Client: The target is the probable Fe(2+)-trafficking protein from Pseudomonadota: MTHTVHCQKLDKEAEGLNKPPYPGELGQRIYDTISQEAWALWLGQQTMFINEYRLSLIDAQAREFLQNEMKKFLWGDEQG

The starting antibody Fv is: VH: QVQLQESGPGLVKPSQTLSLTCSFSGFSLSAYSLGVGWIRQPSGKGLEWLAYINSRDVERYNPSLKSRLTISKDTSKNQVSLKITSVTAADTAVYFCARQSRFTFDYWGQGTLVTVSS VL: DIQMTQSTSSLSASVGDRVTITCRASQRIEIYVAWYQQKPGKAVKLLIYYASTLQSGVPSRFSGSGSGTDYTLTISSLQQEDFATYFCQQYFSSSSTFGQGTKLEIK

Consultant: All structures and binding outcomes here are computed predictions, not measurements.

Client: The first mutant is H:R56Y, numbering sequentially along each chain, with H: for heavy, L: for light and no prefix for the target. In CDR-H2, the arginine rests against Y53 and hydrogen-bonds to its backbone. Gain, loss or no change?

Consultant: A predicted loss, so the starting Fv remains the working design. The mutant cannot be placed reliably on the target, leaving the cause unclear.

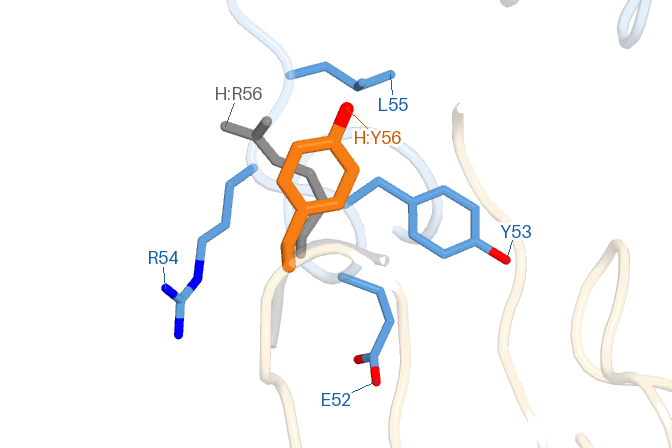
H:R56Y near E52, Y53, R54 and L55, with the old side chain gray, the new one orange and target residues blue. The close-ups each come from a single predicted structure, whose polar contacts are dashed; the text counts only contacts that most of the models share.

Client: H:S33, in CDR-H1, touches F65, and its backbone hydrogen-bonds to Y53. Is predicted binding better after H:S33R, or not?

Consultant: Not better; about the same, so serine stays. Arginine keeps both contacts, apparently adding little. Elsewhere, L:Y32 gains contact with Q45 and H:R56 loses its hydrogen bond.

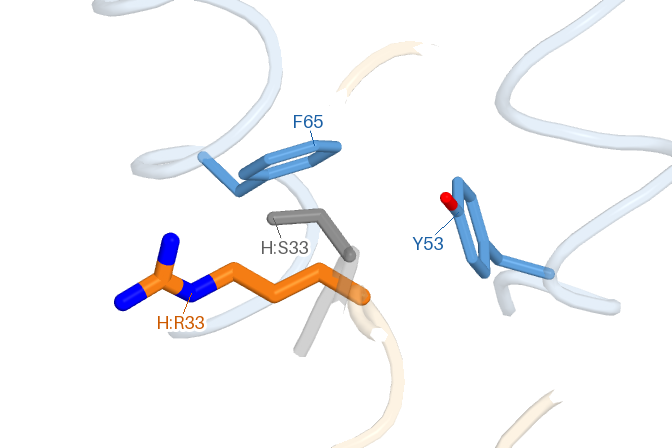
H:S33R beside Y53 and F65.

Client: L:I31, in CDR-L1, leans on F73. Would swapping the working design for the L:I31D mutant improve our hit?

Consultant: No, a large predicted setback, and we keep isoleucine. No dependable bound structure emerges, but a charged carboxylate is probably costly to strip of water beside a nonpolar ring.

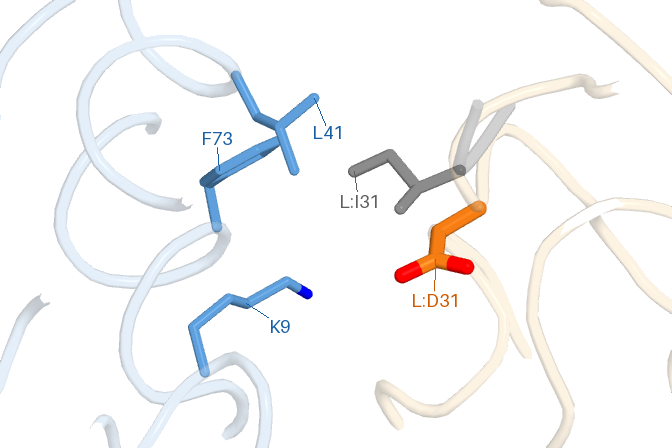
L:I31D with K9, L41 and F73.

Client: H:R56D puts an acid in place of the arginine against Y53. Gain, loss or no change?

Consultant: A predicted loss, so arginine stays. The binding geometry is again uncertain. With both a ring and an acid faring worse, this design may depend on arginine's reach or positive charge.

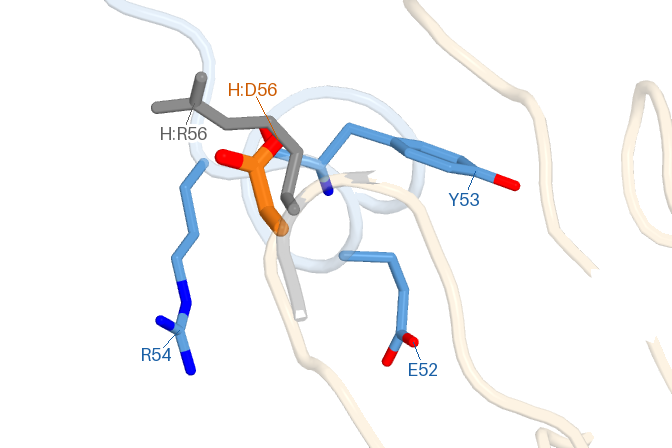
H:R56D near E52, Y53 and R54.

Client: L:S56, in CDR-L2, only grazes D77. Is binding better after L:S56R, or not?

Consultant: Not better; essentially unchanged in the prediction, so it is set aside. Arginine forms a salt bridge with D77, but at the interface's edge, water may compete away the benefit.

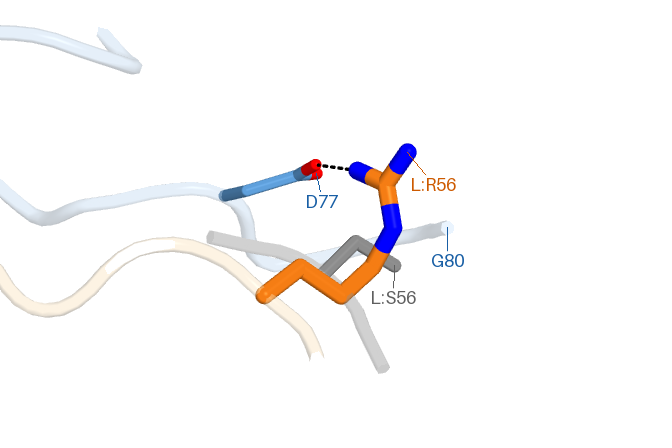
L:S56R with D77 and G80.

Client: H:V58, in CDR-H2, sits against E52. Would switching to H:V58N improve our hit?

Consultant: No, it's predicted to be a lateral change, and valine stays. Asparagine keeps the contact and hydrogen-bonds to R54 and the E52 backbone, while L:Y50 loses its bond to Q45. The new bonds may merely replace bonds to water.

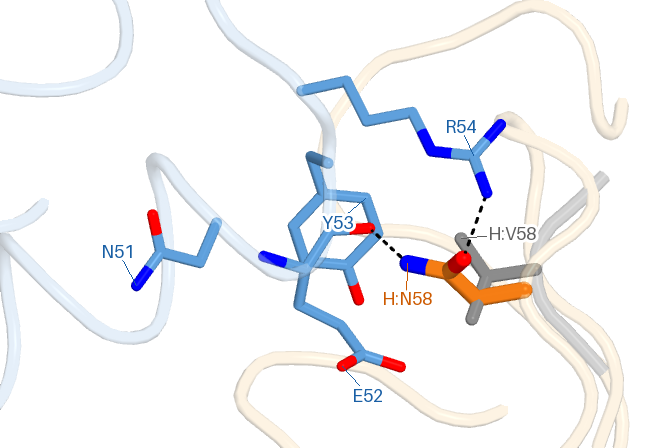
H:V58N among N51, E52, Y53 and R54.

Client: H:V58K replaces the same valine beside E52. Gain, loss or no change?

Consultant: A predicted gain, and it joins the working design. Lysine still lies against E52, with no salt bridge, and comes near the like-charged R54. The contacts don't explain the result, though longer-range attraction to E52 might contribute.

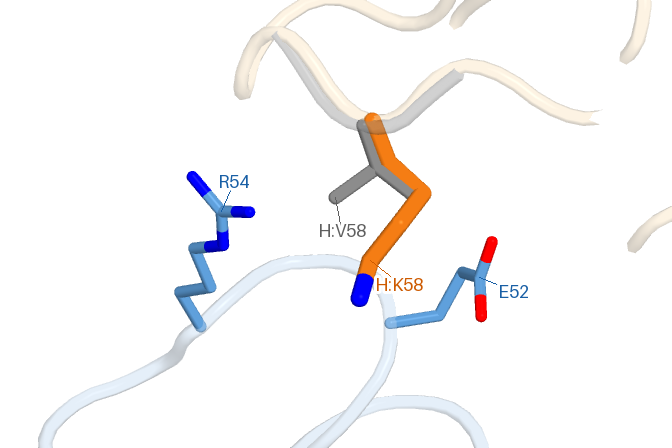
H:V58K beside E52 and R54.

Client: Back to the isoleucine touching F73. Is binding better after L:I31L, or not?

Consultant: Better, yes, by prediction, and we carry it forward. Leucine reaches K9, L10 and L41 as well as F73. Its neighbor L:Y32 gains contacts at Q45 and M48, although L:Y50 loses its Q45 hydrogen bond. Branching farther from the backbone probably fits this largely nonpolar patch better.

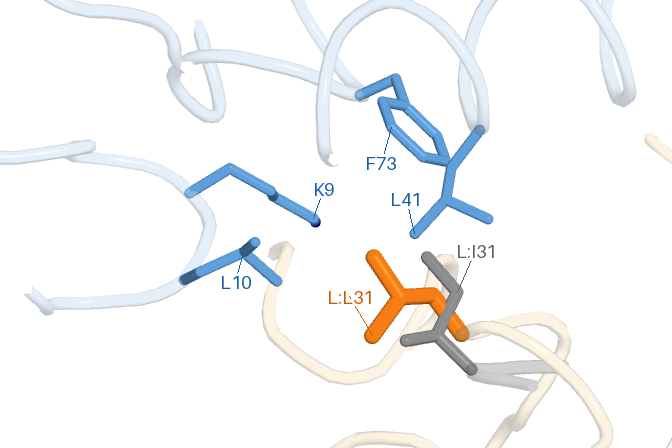
L:I31L among K9, L10, L41 and F73.

Client: L:Y50, in CDR-L2, now contacts Q45, F49, K72 and F73, and hydrogen-bonds to E69 and, through its backbone, K9. Would adopting L:Y50N improve our hit?

Consultant: No, a predicted setback, so tyrosine stays. Asparagine keeps K9 and F73 and hydrogen-bonds to Q45, but gives up F49, E69 and K72. L:L31 also loses F73. The small amide likely cannot span the surface that the ring covers.

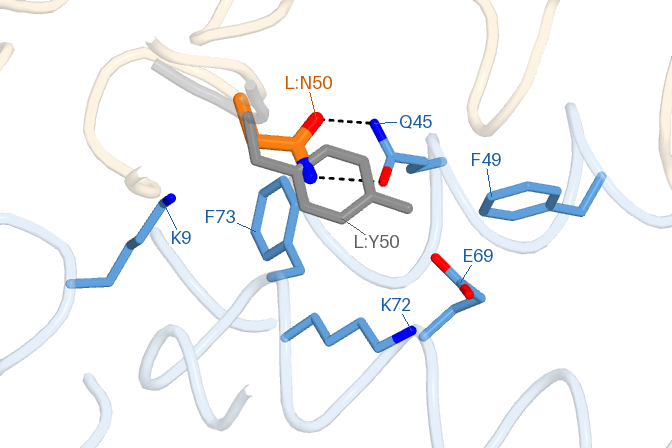
L:Y50N with K9, Q45, F49, E69, K72 and F73.

Client: H:S33 now touches both Y53 and F65, with its backbone bond to Y53 intact. Gain, loss or no change from H:S33V?

Consultant: A predicted gain, which we keep. Valine touches both rings, although that bond disappears and L:Y50 loses contact with F49. A nonpolar side chain plausibly suits these aromatic neighbors better than a hydroxyl does.

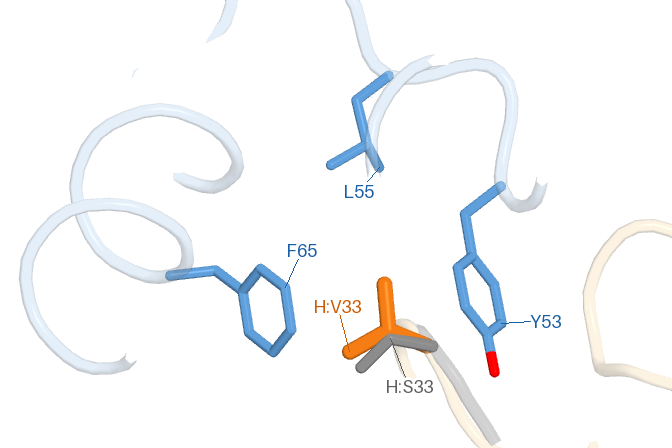
H:S33V near Y53, L55 and F65.

Client: In CDR-L1, L:E30 touches L41, while L:Y32 lies against Q45 and M48 and hydrogen-bonds to the Q45 backbone. In CDR-L3, L:F92 just brushes M48. Is binding better after L:E30D/L:Y32L/L:F92L, or not?

Consultant: Better, yes, in the prediction, and all three enter the working design. Each new residue keeps the same partners, minus that hydrogen bond. Framework residue L:Y49 now meets K72, and L:T53 meets G76. Smaller side chains may let the light chain settle more snugly, but no single mutation can take the credit.

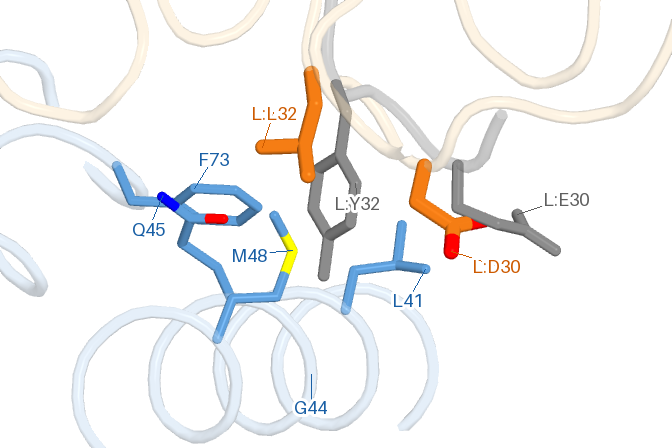
L:E30D/L:Y32L with L41, G44, Q45, M48 and F73.

Client: L:L31 contacts K9, L10, L41 and F73. Would moving to L:L31M improve our hit?

Consultant: No, a lateral change by prediction, so leucine stays. Methionine holds the first three and loses F73, suggesting that another nonpolar side chain can serve without that particular contact.

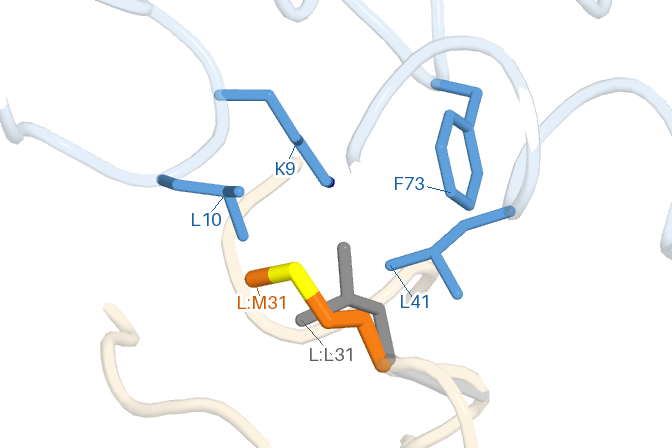
L:L31M among K9, L10, L41 and F73.

Client: H:R56 still rests on Y53 and bonds to its backbone. Gain, loss or no change from H:R56Y in the present working design?

Consultant: No real change is predicted, and arginine remains. Tyrosine touches Y53 without the hydrogen bond. The same mutation hurts the starting Fv, so the mutations adopted since may make the interface less dependent on this position.

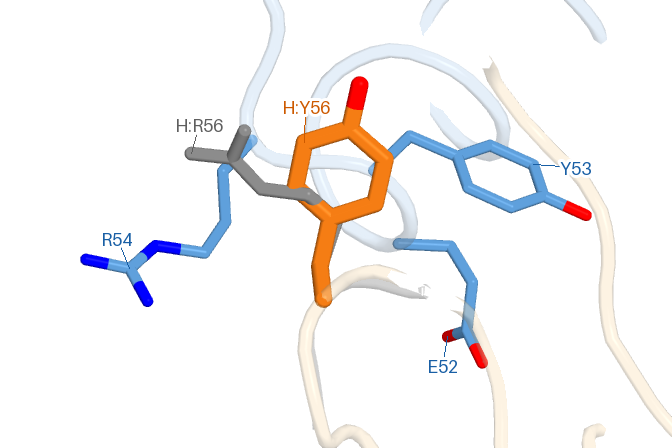
H:R56Y beside E52, Y53 and R54.

Client: H:V33 sits against Y53 and F65. Is predicted binding better after H:V33I, or not?

Consultant: Not better; about level, so we keep valine. Isoleucine touches both rings and adds L55, but valine perhaps already supplies most of the useful nonpolar contact.

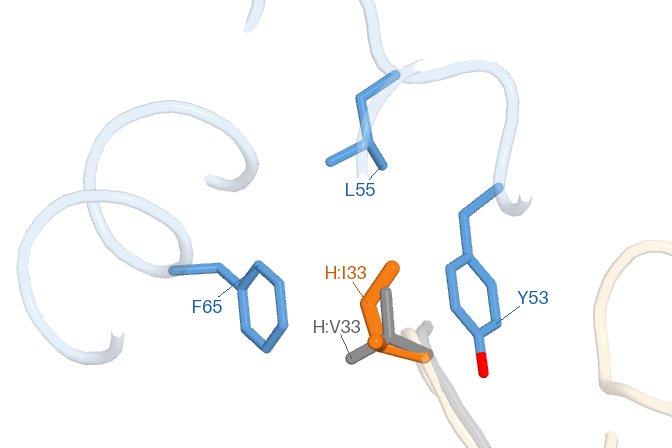
H:V33I with Y53, L55 and F65.

Client: L:Y50 currently covers Q45, K72 and F73, with its bonds to K9 and E69. Would taking L:Y50N now improve our hit?

Consultant: No, a large predicted setback, and tyrosine stays. Asparagine again bonds to K9 and Q45 and touches F73, but loses E69 and K72. Losses in both backgrounds suggest that tyrosine's ring and far-reaching hydroxyl matter.

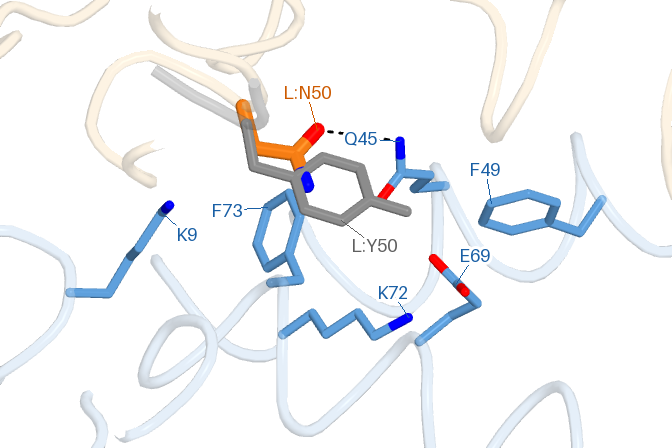
L:Y50N near K9, Q45, F49, E69, K72 and F73.

Client: H:F103, in CDR-H3, nestles among M48, F49, E52 and Y53. Gain, loss or no change from H:F103N?

Consultant: No appreciable change is predicted, so phenylalanine remains. Asparagine only skims M48 and Y53, L:L32 loses M48, and L:Y50 gains a hydrogen bond to Q45. The contacts don't explain why losing so much packing costs so little.

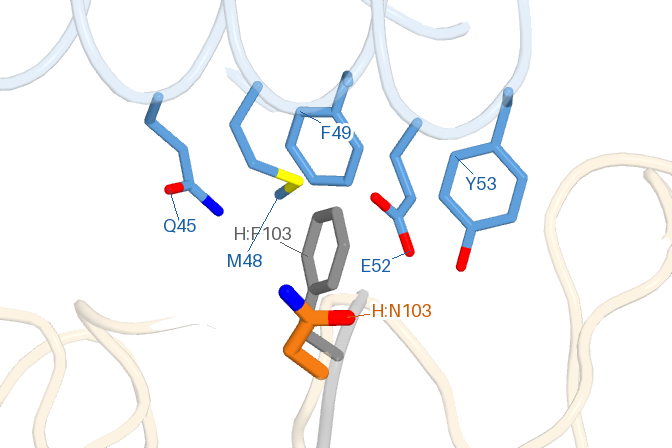
H:F103N among Q45, M48, F49, E52 and Y53.

Client: L:S52, in CDR-L2, hydrogen-bonds to K9. Is binding better after L:S52T, or not?

Consultant: Not better; predicted to be much the same, so serine stays. Threonine preserves the bond, and its extra methyl group seems to add nothing.

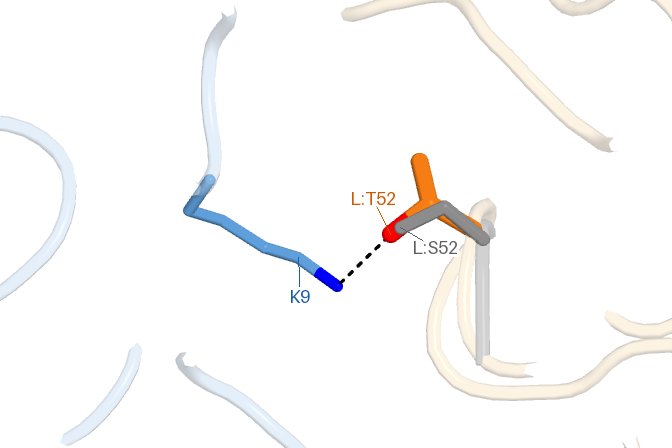
L:S52T beside K9.

Client: Which design comes out best overall?

Consultant: The one carrying H:S33V/H:V58K/L:E30D/L:I31L/L:Y32L/L:F92L. It is predicted to bind far better than the start, with a confidently modelled interface.

Its sequence is: VH: QVQLQESGPGLVKPSQTLSLTCSFSGFSLSAYVLGVGWIRQPSGKGLEWLAYINSRDKERYNPSLKSRLTISKDTSKNQVSLKITSVTAADTAVYFCARQSRFTFDYWGQGTLVTVSS VL: DIQMTQSTSSLSASVGDRVTITCRASQRIDLLVAWYQQKPGKAVKLLIYYASTLQSGVPSRFSGSGSGTDYTLTISSLQQEDFATYFCQQYLSSSSTFGQGTKLEIK

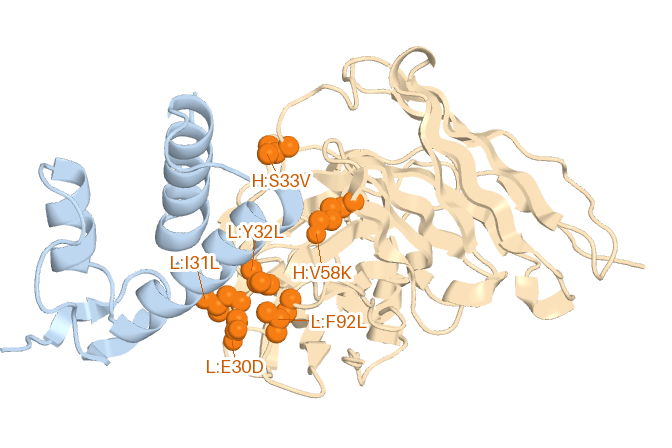
The whole final complex, with the target pale blue, the binder pale orange and side chains that differ from the start as orange spheres.

Client: What does this target want from a binder?

Consultant: The predictions favor well-fitted nonpolar side chains at two patches. Against K9, L10, L41 and F73, they favor leucine at L:31, with methionine comparable. Against Y53 and F65, they favor valine or isoleucine at H:33. They also favor tyrosine at L:50, stretching across Q45, E69, K72 and F73, and lysine at H:58 beside E52. The smaller L:D30, L:L32 and L:L92 are supported only as a set.

The modelled interface also rests on H:Y32 against L55, Q61, A62 and F65, on H:Y52 and H:R60 bonding to E52, and on H:R102 pairing with E69, though no mutant tests these. H:F103 looks central yet tolerates asparagine.

The predictions argue against aspartate at L:31 and asparagine at L:50. Arginine is the safest choice at H:56, where aspartate hurts the starting Fv and tyrosine's effect depends on the background. An added salt bridge or hydrogen bond, as with L:S56R or H:V58N, does not by itself improve predicted binding.